A tyrosine in a loop of the target, a DUF943 family protein from Enterobacteriaceae, draws side chains from several helices of the starting 63-residue minibinder. Every structure and binding outcome here comes from computation, not measurement.

Target: MKNKFPVMLLCLFMIGAIYNFWTLRPVSILYVYSDGYGIVNLVVDHMPLTDRGKIGWYLAHREYIQSTYPLFPEIRHRYYVTNVGEGFTNQENSPHEDLRCFPAIDSKKNCVIKDYFLIVDENVNENTRFYVSDGEVEYQMMSEHKLEFIPRPEALQE

Starting binder: MTEEERKEAFKFINEAADELYADGDLFEKYQSLPDFIDSPEFKEYLKRKGGKNILELIKKLLA

A model of the two together, with the target as the first chain:
């Protein structure tokens, strides 16, 4: 039998390289919703797999978001980064899913399944807060480069 | 709507959100301000704590 070990290593390397390229590709923002009162929803095609990666993406885009949707002291600002999943859908095509629909999209497929990569509370004079894992995990930005994990009591996680 | 009226409306709405959703549950139920304001919880809060003036300010805000 010829030695197949070098071929197997090459295949594993190529699989690993393809996986890294796919997971590290730039995030595409497919749609932006704003209610005009501090809520912004960014529908994206993917995000980094780790909590730190998701938060890092937000921080890299924070200035752009705030240039378009400025912060006001009287308003509570929350940004949703929403997974488009397999694409925009509707009640007919996804009858058993919890949907978030965007009436401003001129299409019968104007909904996404509620699946949030990241939720950000970005308020004037308050530390930025990040929610990941469907809101079950919270981080607080203590300084420009310091995140603090905020434990949530079991009774408050409903 | 004046800036002062806007600030008064948001102050009331923020206080309602703090009382009704003390630990951030608001995002699980309502994902826009109009949806929150139309909620039964907010309407009950408005009856308890609000008045005609604040109701009119909220209507102006959402117009």
């Amino acid at each position: 039998m010829k030695n197949k070990f070098p071929v197997m290593l090459l295949c594993l390397f190529m699989i690993g390289a393809i996986y890294n390229f796919w997971t590290l590709r730039p995030v595409s923002i497919l749609y932006v919703y704003s209610d005009g009162y501090g809520i912004v929803n960014l529908v994206v095609d993917h995000m980094p797999l780790t909590d730190r990666g998701k938060i890092g993406w937000y921080l890299a885009h924070r200035e752009y978001i705030q240039s378009t949707y400025p912060l006001f002291p009287e308003i509570r600002h929350r940004y949703y980064v929403t997974n488009v999943g397999e694409g925009f859908t509707n009640q007919e095509n996804s009858p058993h899913e919890d949907l978030r629909c965007f009436p401003a999209i001129d299409s019968k497929k104007n909904c996404v399944i509620k699946d949030y990569f990241l939720i950000v509370d970005e308020n004037v004079n308050e530390n930025t807060r990040f929610y990941v894992s469907d809101g079950e995990v919270e981080y607080q930005m203590m300084s420009e480069h310091k995140l603090e994990f905020i434990p949530r009591p079991e009774a408050l996680q409903e | 709507m004046t800036e002062e009226e806007r600030k008064e409306a948001f102050k009331f709405i923020n206080e309602a959100a703090d009382e009704l959703y003390a630990d951030g549950d608001l995002f699980e139920k309502y994902q826009s301000l109009p949806d929150f304001i139309d909620s039964p919880e907010f309407k009950e809060y408005l009856k308890r704590k609000g008045g005609k003036n604040i109701l009119e300010l909220i209507k102006k805000l959402l117009a």

That tyrosine is Tyr37. Each candidate is built on and compared with the template, the best design so far. Residues belong to the binder unless marked as the target's.

## Candidate 1

How does Lys7→Tyr/Leu33→Ala/Asp35→Glu compare with the template?

Prediction: Binding is likely much impaired, and no reliable pose emerges. Lys7 lay against target Glu74, while binder Asp35 only grazed target Arg100. Leu33, in helix 2, packed on target Tyr37 and hydrogen-bonded through its backbone to target Asp35. Alanine could keep that bond but offers less packing, one possible cause among the three changes.

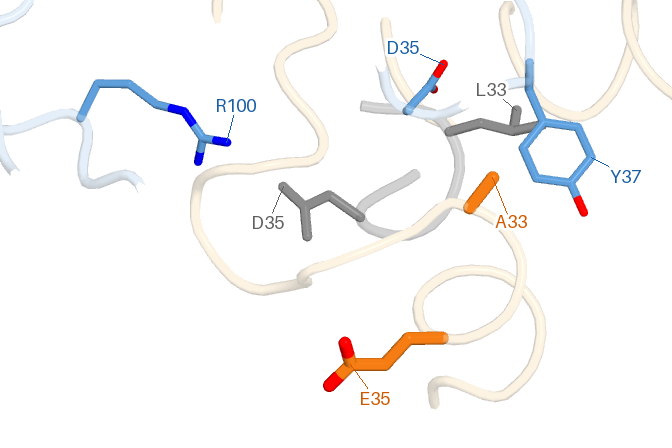
Leu33→Ala/Asp35→Glu near target Asp35, Tyr37 and Arg100, with old side chains gray, new ones orange and target residues blue. Only one of the repeated predictions is pictured each time, with dashes for its possible hydrogen bonds; the discussion ignores those that don't recur across predictions.

## Candidate 2

What happens to binding with Asn14→Tyr/Asp23→Ser/Phe27→Lys?

Prediction: It likely falls sharply, leaving no dependable pose. Asn14, in helix 1, hydrogen-bonded to the backbone of target Glu74, and the loop residue Phe27 covered target Ile119. Bulk at the first spot or charge at the second could be costly. Asp23 had no lasting contact.

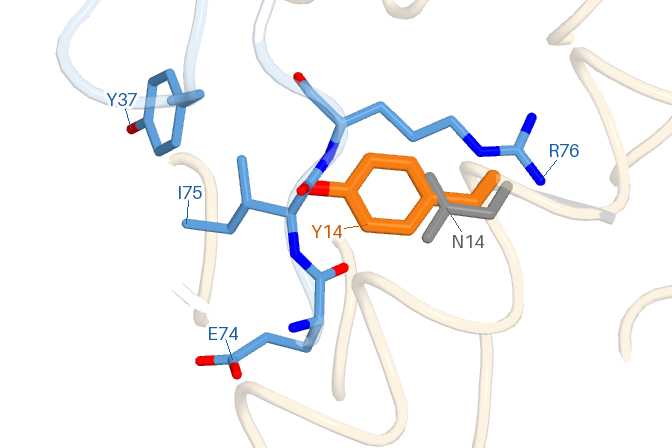
Asn14→Tyr overlaid on the template's pose, near target Glu74, Ile75 and Arg76.

## Candidate 3

Would Asp23→Gly make a stronger or weaker binder?

Prediction: Weaker, it seems, with an uncertain pose. Contacts do not explain this, since Asp23 has no steady partner on the target. Glycine's flexibility may loosen helix 1.

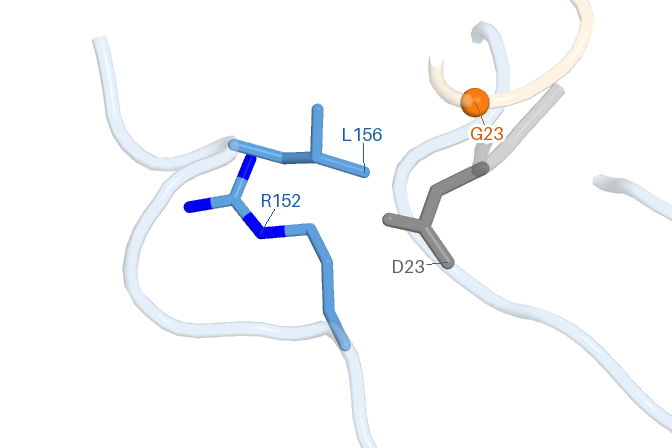
Asp23→Gly, shown with target Arg152 and Leu156.

## Candidate 4

What effect does Phe10→Ala/Ala17→Ile/Phe27→Tyr have?

Prediction: Favourable; binding improves, and this becomes the template. Phe10 packed on target Tyr37, Glu74 and Ile75, whereas alanine keeps only Glu74. Ile17 newly brushes target Arg76. Tyr27 retains target Ile119 but trades Asp134 and Gly135 for Tyr80 and Tyr116.

The pose shifts: Asn14 gains a hydrogen bond to the backbone of target Arg76, Gln31 meets target Arg100, Leu33 reaches target Ile75, and Leu61 leaves target Tyr37. The smaller residue at position 10 may permit this reseating, though no replacement is tested alone.

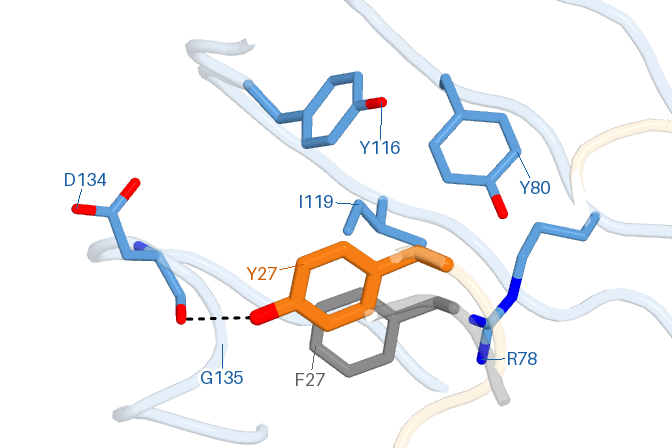
Phe27→Tyr among target Tyr80, Tyr116, Ile119, Asp134 and Gly135.

## Candidate 5

Where does Tyr21→Glu stand relative to the template?

Prediction: Binding is likely improved, and the replacement is carried forward. Tyr21 had no consistent contact, but glutamate reaches from helix 1 to form a salt bridge with Arg78 on a target strand. That attraction apparently outweighs the like charge of nearby target Asp121.

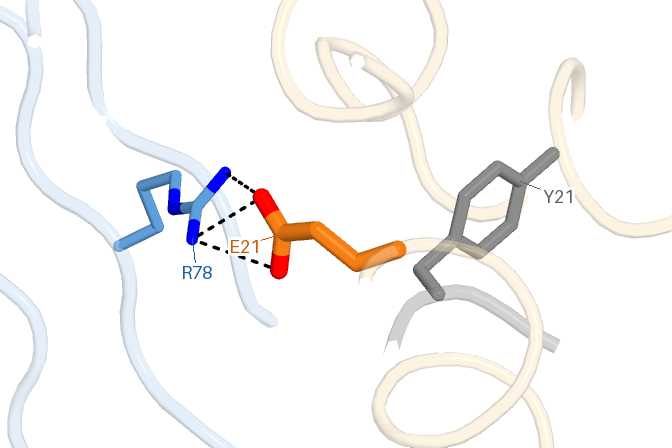
Tyr21→Glu beside target Arg78.

## Candidate 6

How does binding respond to Asn14→Gln/Gln31→Glu/Ala63→Met?

Prediction: It likely drops steeply, with no trustworthy pose. Asn14 bonded to the backbone of target Glu74 and Arg76, and glutamine's extra carbon may put the amide out of register. Gln31 hydrogen-bonded to target Arg100, which glutamate might seem to suit, and Ala63 hardly met target Tyr37. The cause cannot be isolated.

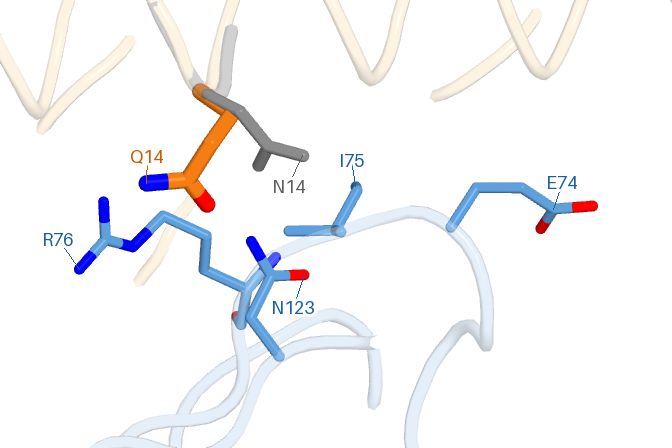
Asn14→Gln overlaid on the template's pose, near target Glu74, Arg76 and Asn123.

## Candidate 7

Is Ala10→Met/Leu33→Phe/Leu62→Phe a stronger or weaker candidate?

Prediction: Far weaker, it seems, and its placement is unresolved. Ala10 sat against target Glu74, and both leucines, Leu62 from helix 4, against target Tyr37. All three side chains grow, so crowding around this target loop is plausible.

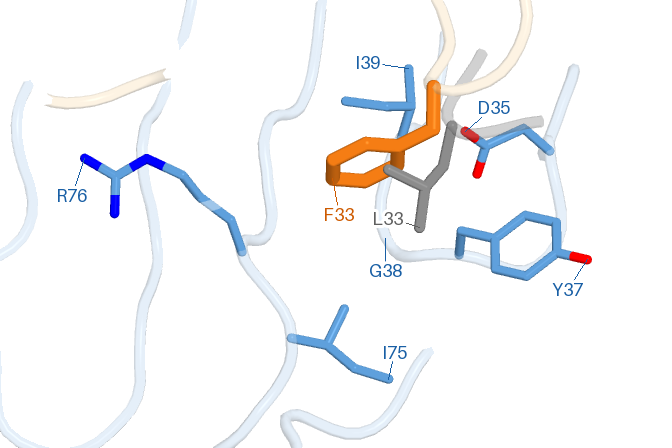
Leu33→Phe near target Asp35, Tyr37 and Ile75.

## Candidate 8

How does Tyr27→His/Tyr30→Lys/Leu62→Met affect binding?

Prediction: Very unfavourably; no convincing pose remains. In this template Tyr27 lightly touched target Arg78 and Tyr80, Tyr30 skimmed target Ile39 and Tyr80, and Leu62 packed on target Tyr37. Lysine brings positive charge toward an already basic surface, which may contribute.

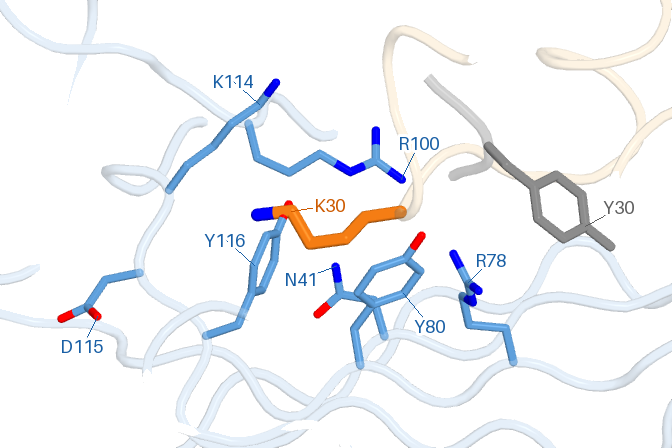
Tyr30→Lys overlaid on the template's pose, near target Arg78, Tyr80, Arg100 and Lys114.

## Candidate 9

How does Glu21→Ser/Tyr27→His/Leu33→Asp measure up to the template?

Prediction: Binding is likely severely impaired, without a credible pose. Serine cannot keep the salt bridge to target Arg78, and histidine shrinks the ring at position 27. Aspartate puts an acid near target Asp35, where leucine packed on target Tyr37 and Ile75. Any of these could matter.

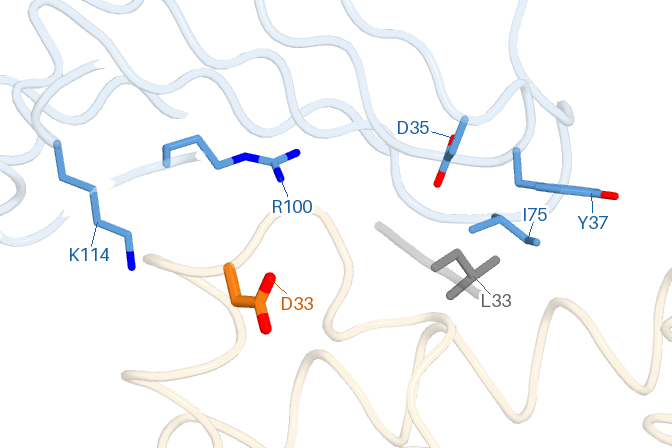
Leu33→Asp overlaid on the template's pose, near target Asp35, Tyr37 and Ile75.

## Candidate 10

What does Tyr30→Leu do to binding?

Prediction: It likely goes down a long way, and the pose becomes unreliable. Tyr30's faint contacts with target Ile39 and Tyr80 hardly explain this. Its ring may instead support the binder's own loop.

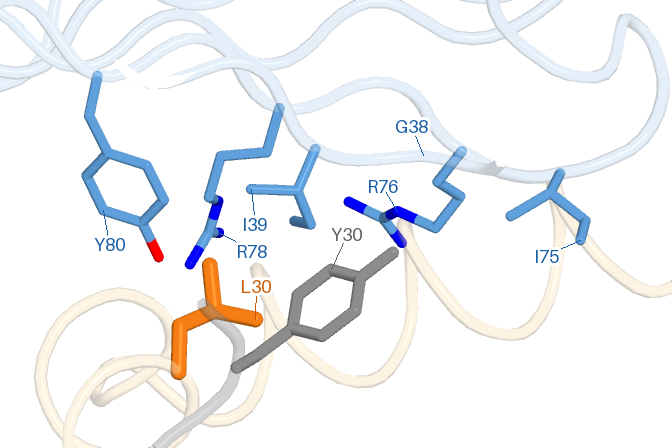
Tyr30→Leu overlaid on the template's pose, near target Ile39, Arg78 and Tyr80.

## Candidate 11

Would Tyr30→Met strengthen or weaken binding?

Prediction: It seems to weaken it greatly, again with no firm pose. Flexible methionine serves no better than branched leucine near target Ile39. Hydrophobicity alone appears insufficient, suggesting that tyrosine's flat ring or hydroxyl matters.

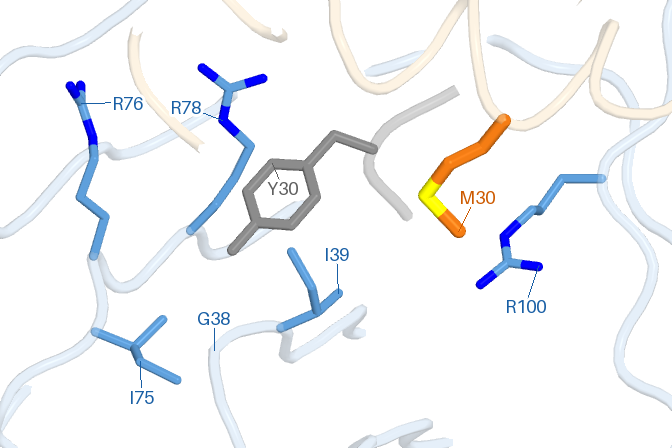
Tyr30→Met overlaid on the template's pose, near target Ile39, Arg76 and Arg78.

## Candidate 12

What is the effect of Glu21→Met/Glu28→Trp/Ser32→Val?

Prediction: Strongly unfavourable; binding suffers and no clear pose is found. Methionine gives up the salt bridge to target Arg78. In the loop, Glu28 just reached target Lys114, and Ser32 grazed target Tyr33, Asp35 and Ile39. Removing two acids probably suits this basic region poorly, though added bulk may also hurt.

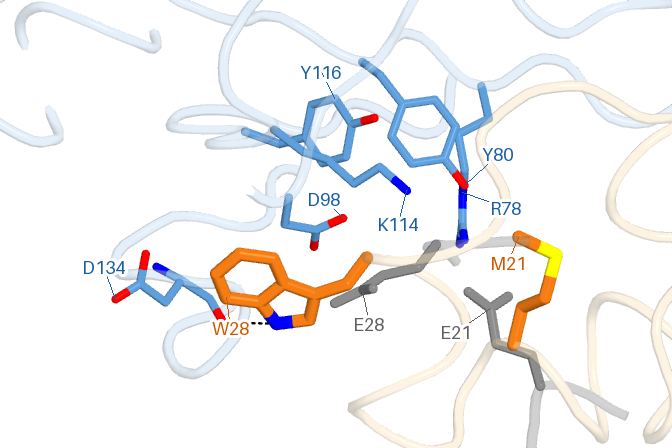
Glu28→Trp/Glu21→Met near target Arg78, Tyr80 and Lys114.

## Candidate 13

How does Asn14→Gln/Glu21→Arg/Ala63→Ile fare against the template?

Prediction: Binding is likely far poorer, with no settled pose. Arginine would face target Arg78 with a like charge where glutamate formed a salt bridge. Glutamine may again disturb Asn14's bonds to the target backbone, while Ala63 had little contact to lose.

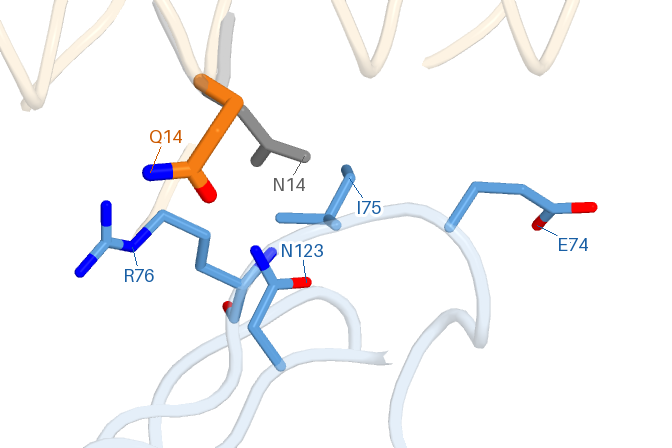
Asn14→Gln overlaid on the template's pose, near target Glu74, Ile75 and Arg76.

## Candidate 14

Which way does binding move with Leu26→Asn/Glu28→Asp/Ile58→Val?

Prediction: It likely goes up, making this the template. Where Glu28 scarcely reached target Lys114, Asp28 forms a salt bridge with target Arg78, packs and hydrogen-bonds with target Tyr80, and bonds through its backbone to target Arg100. Asn14 gains a hydrogen bond to target Asn123, Gln31 bonds to the backbone of target Cys101, and Glu21 is no longer close to target Asp121.

The shorter acid appears to fit well. Positions 26 and 58 make no steady contact before or after, but could help by reshaping the binder, so the credit remains undivided.

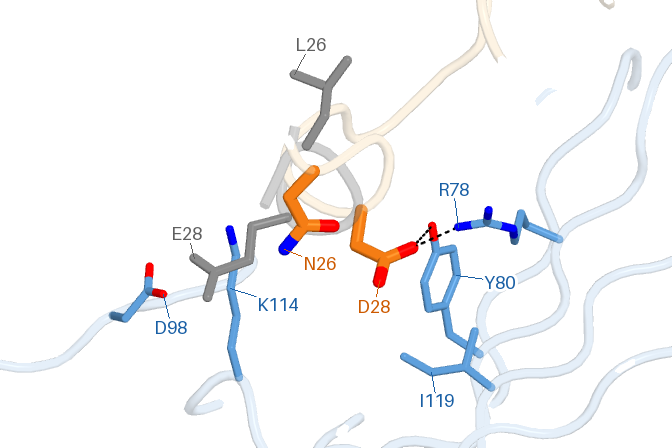
Glu28→Asp/Leu26→Asn near target Arg78, Tyr80 and Lys114.

## Candidate 15

Does Asn14→Tyr/Tyr27→Lys/Gln31→Glu give a stronger or weaker binder?

Prediction: Much weaker, it seems, and the pose shifts. Tyr14 bonds to the backbone of target Tyr37 and Arg76, giving up Asn14's bonds to target Glu74 and Asn123. Position 27 leaves target Ile39 and Arg78 for Ile119 and Tyr131. Glu31 loses target Cys101 but forms salt bridges with target Arg100 and Lys114.

Meanwhile, Arg6 and Ala10 stop packing on target Glu74, though Lys7 now meets it. The new charge pairs apparently cannot compensate for the altered fit.

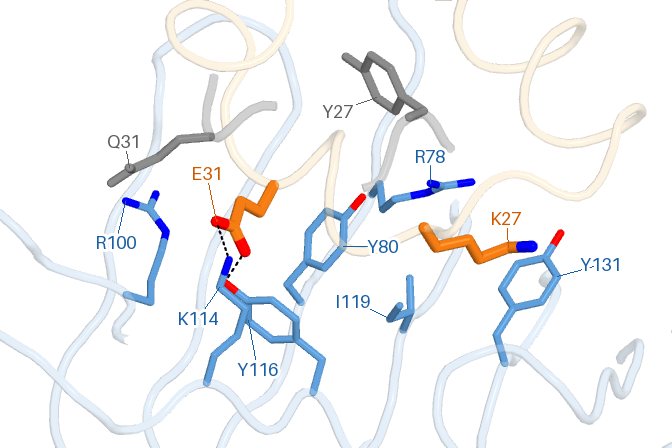
Gln31→Glu/Tyr27→Lys among target Tyr80, Arg100, Lys114, Ile119 and Tyr131.

## Candidate 16

What does Gln31→Leu/Ser32→Gly/Leu61→Ile mean for binding?

Prediction: The effect is about neutral, so the template stays. Leu31 exchanges the hydrogen bond to target Cys101 for packing on target Tyr33, Phe102 and Pro103, while keeping Arg100. Gly32 loosens contact with target Asp35, and Ile61 keeps target Phe72 but swaps Ile75 for Tyr37. Glu21 gains a salt bridge to target Arg76, while Asn14 loses target Asn123. Gains and losses may simply cancel.

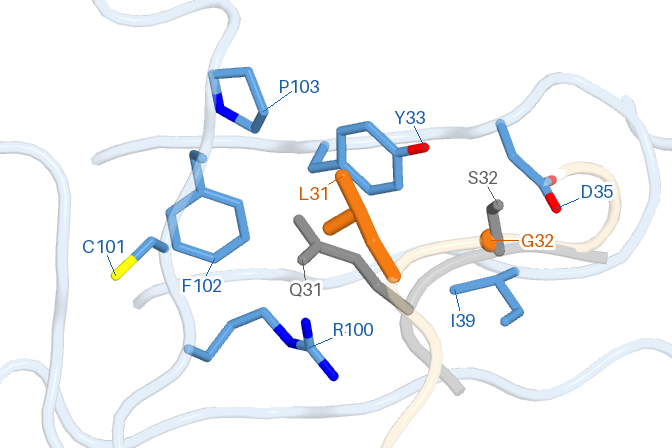
Gln31→Leu/Ser32→Gly near target Tyr33, Asp35, Arg100, Phe102 and Pro103.

## What the target favours

The best design is candidate 14, predicted to bind far better than the start, with a confidently modelled interface. It carries Phe10→Ala/Ala17→Ile/Tyr21→Glu/Leu26→Asn/Phe27→Tyr/Glu28→Asp/Ile58→Val.

Final binder: MTEEERKEAAKFINEAIDELEADGDNYDKYQSLPDFIDSPEFKEYLKRKGGKNILELVKKLLA

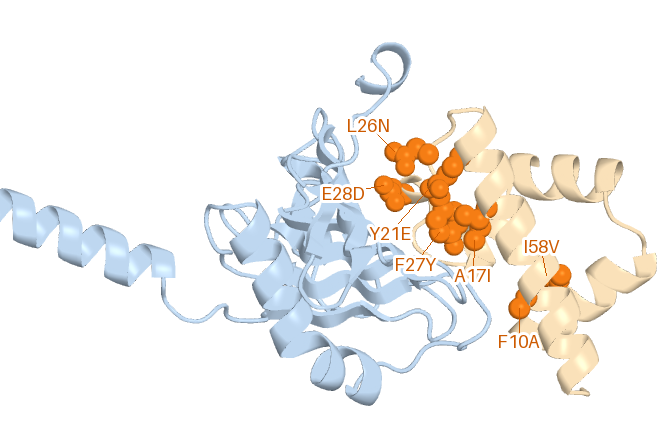
The final complex, with the target pale blue, the binder pale orange and side chains that differ from the start as orange spheres.

The predictions favour acids facing the target's arginines: Glu21 and Asp28 at Arg78, and Asp18 at Arg76. Of these, only Glu21 is tested alone. Along the neighbouring target loop, they favour Arg6 paired with target Glu74, a small residue at position 10, Asn14 bonding to the backbone, and Ile17 against target Arg76.

Around target Tyr37, Phe72 and Ile75, the preferred packing comes from moderately sized nonpolar residues: Leu33, Pro34, Leu61 and Leu62. The binder's loop does best with tyrosines at 27 and 30, while position 31 appears to accept glutamine or, in the combination tried, leucine.

The clearest things to avoid are leucine or methionine at 30 and glycine at 23, each predicted to weaken binding alone despite little direct contact at those positions. Combined replacements also caution against enlarging Asn14, removing the acid at 21, changing Leu33, or placing lysine or histidine at 27 or glutamate at 31.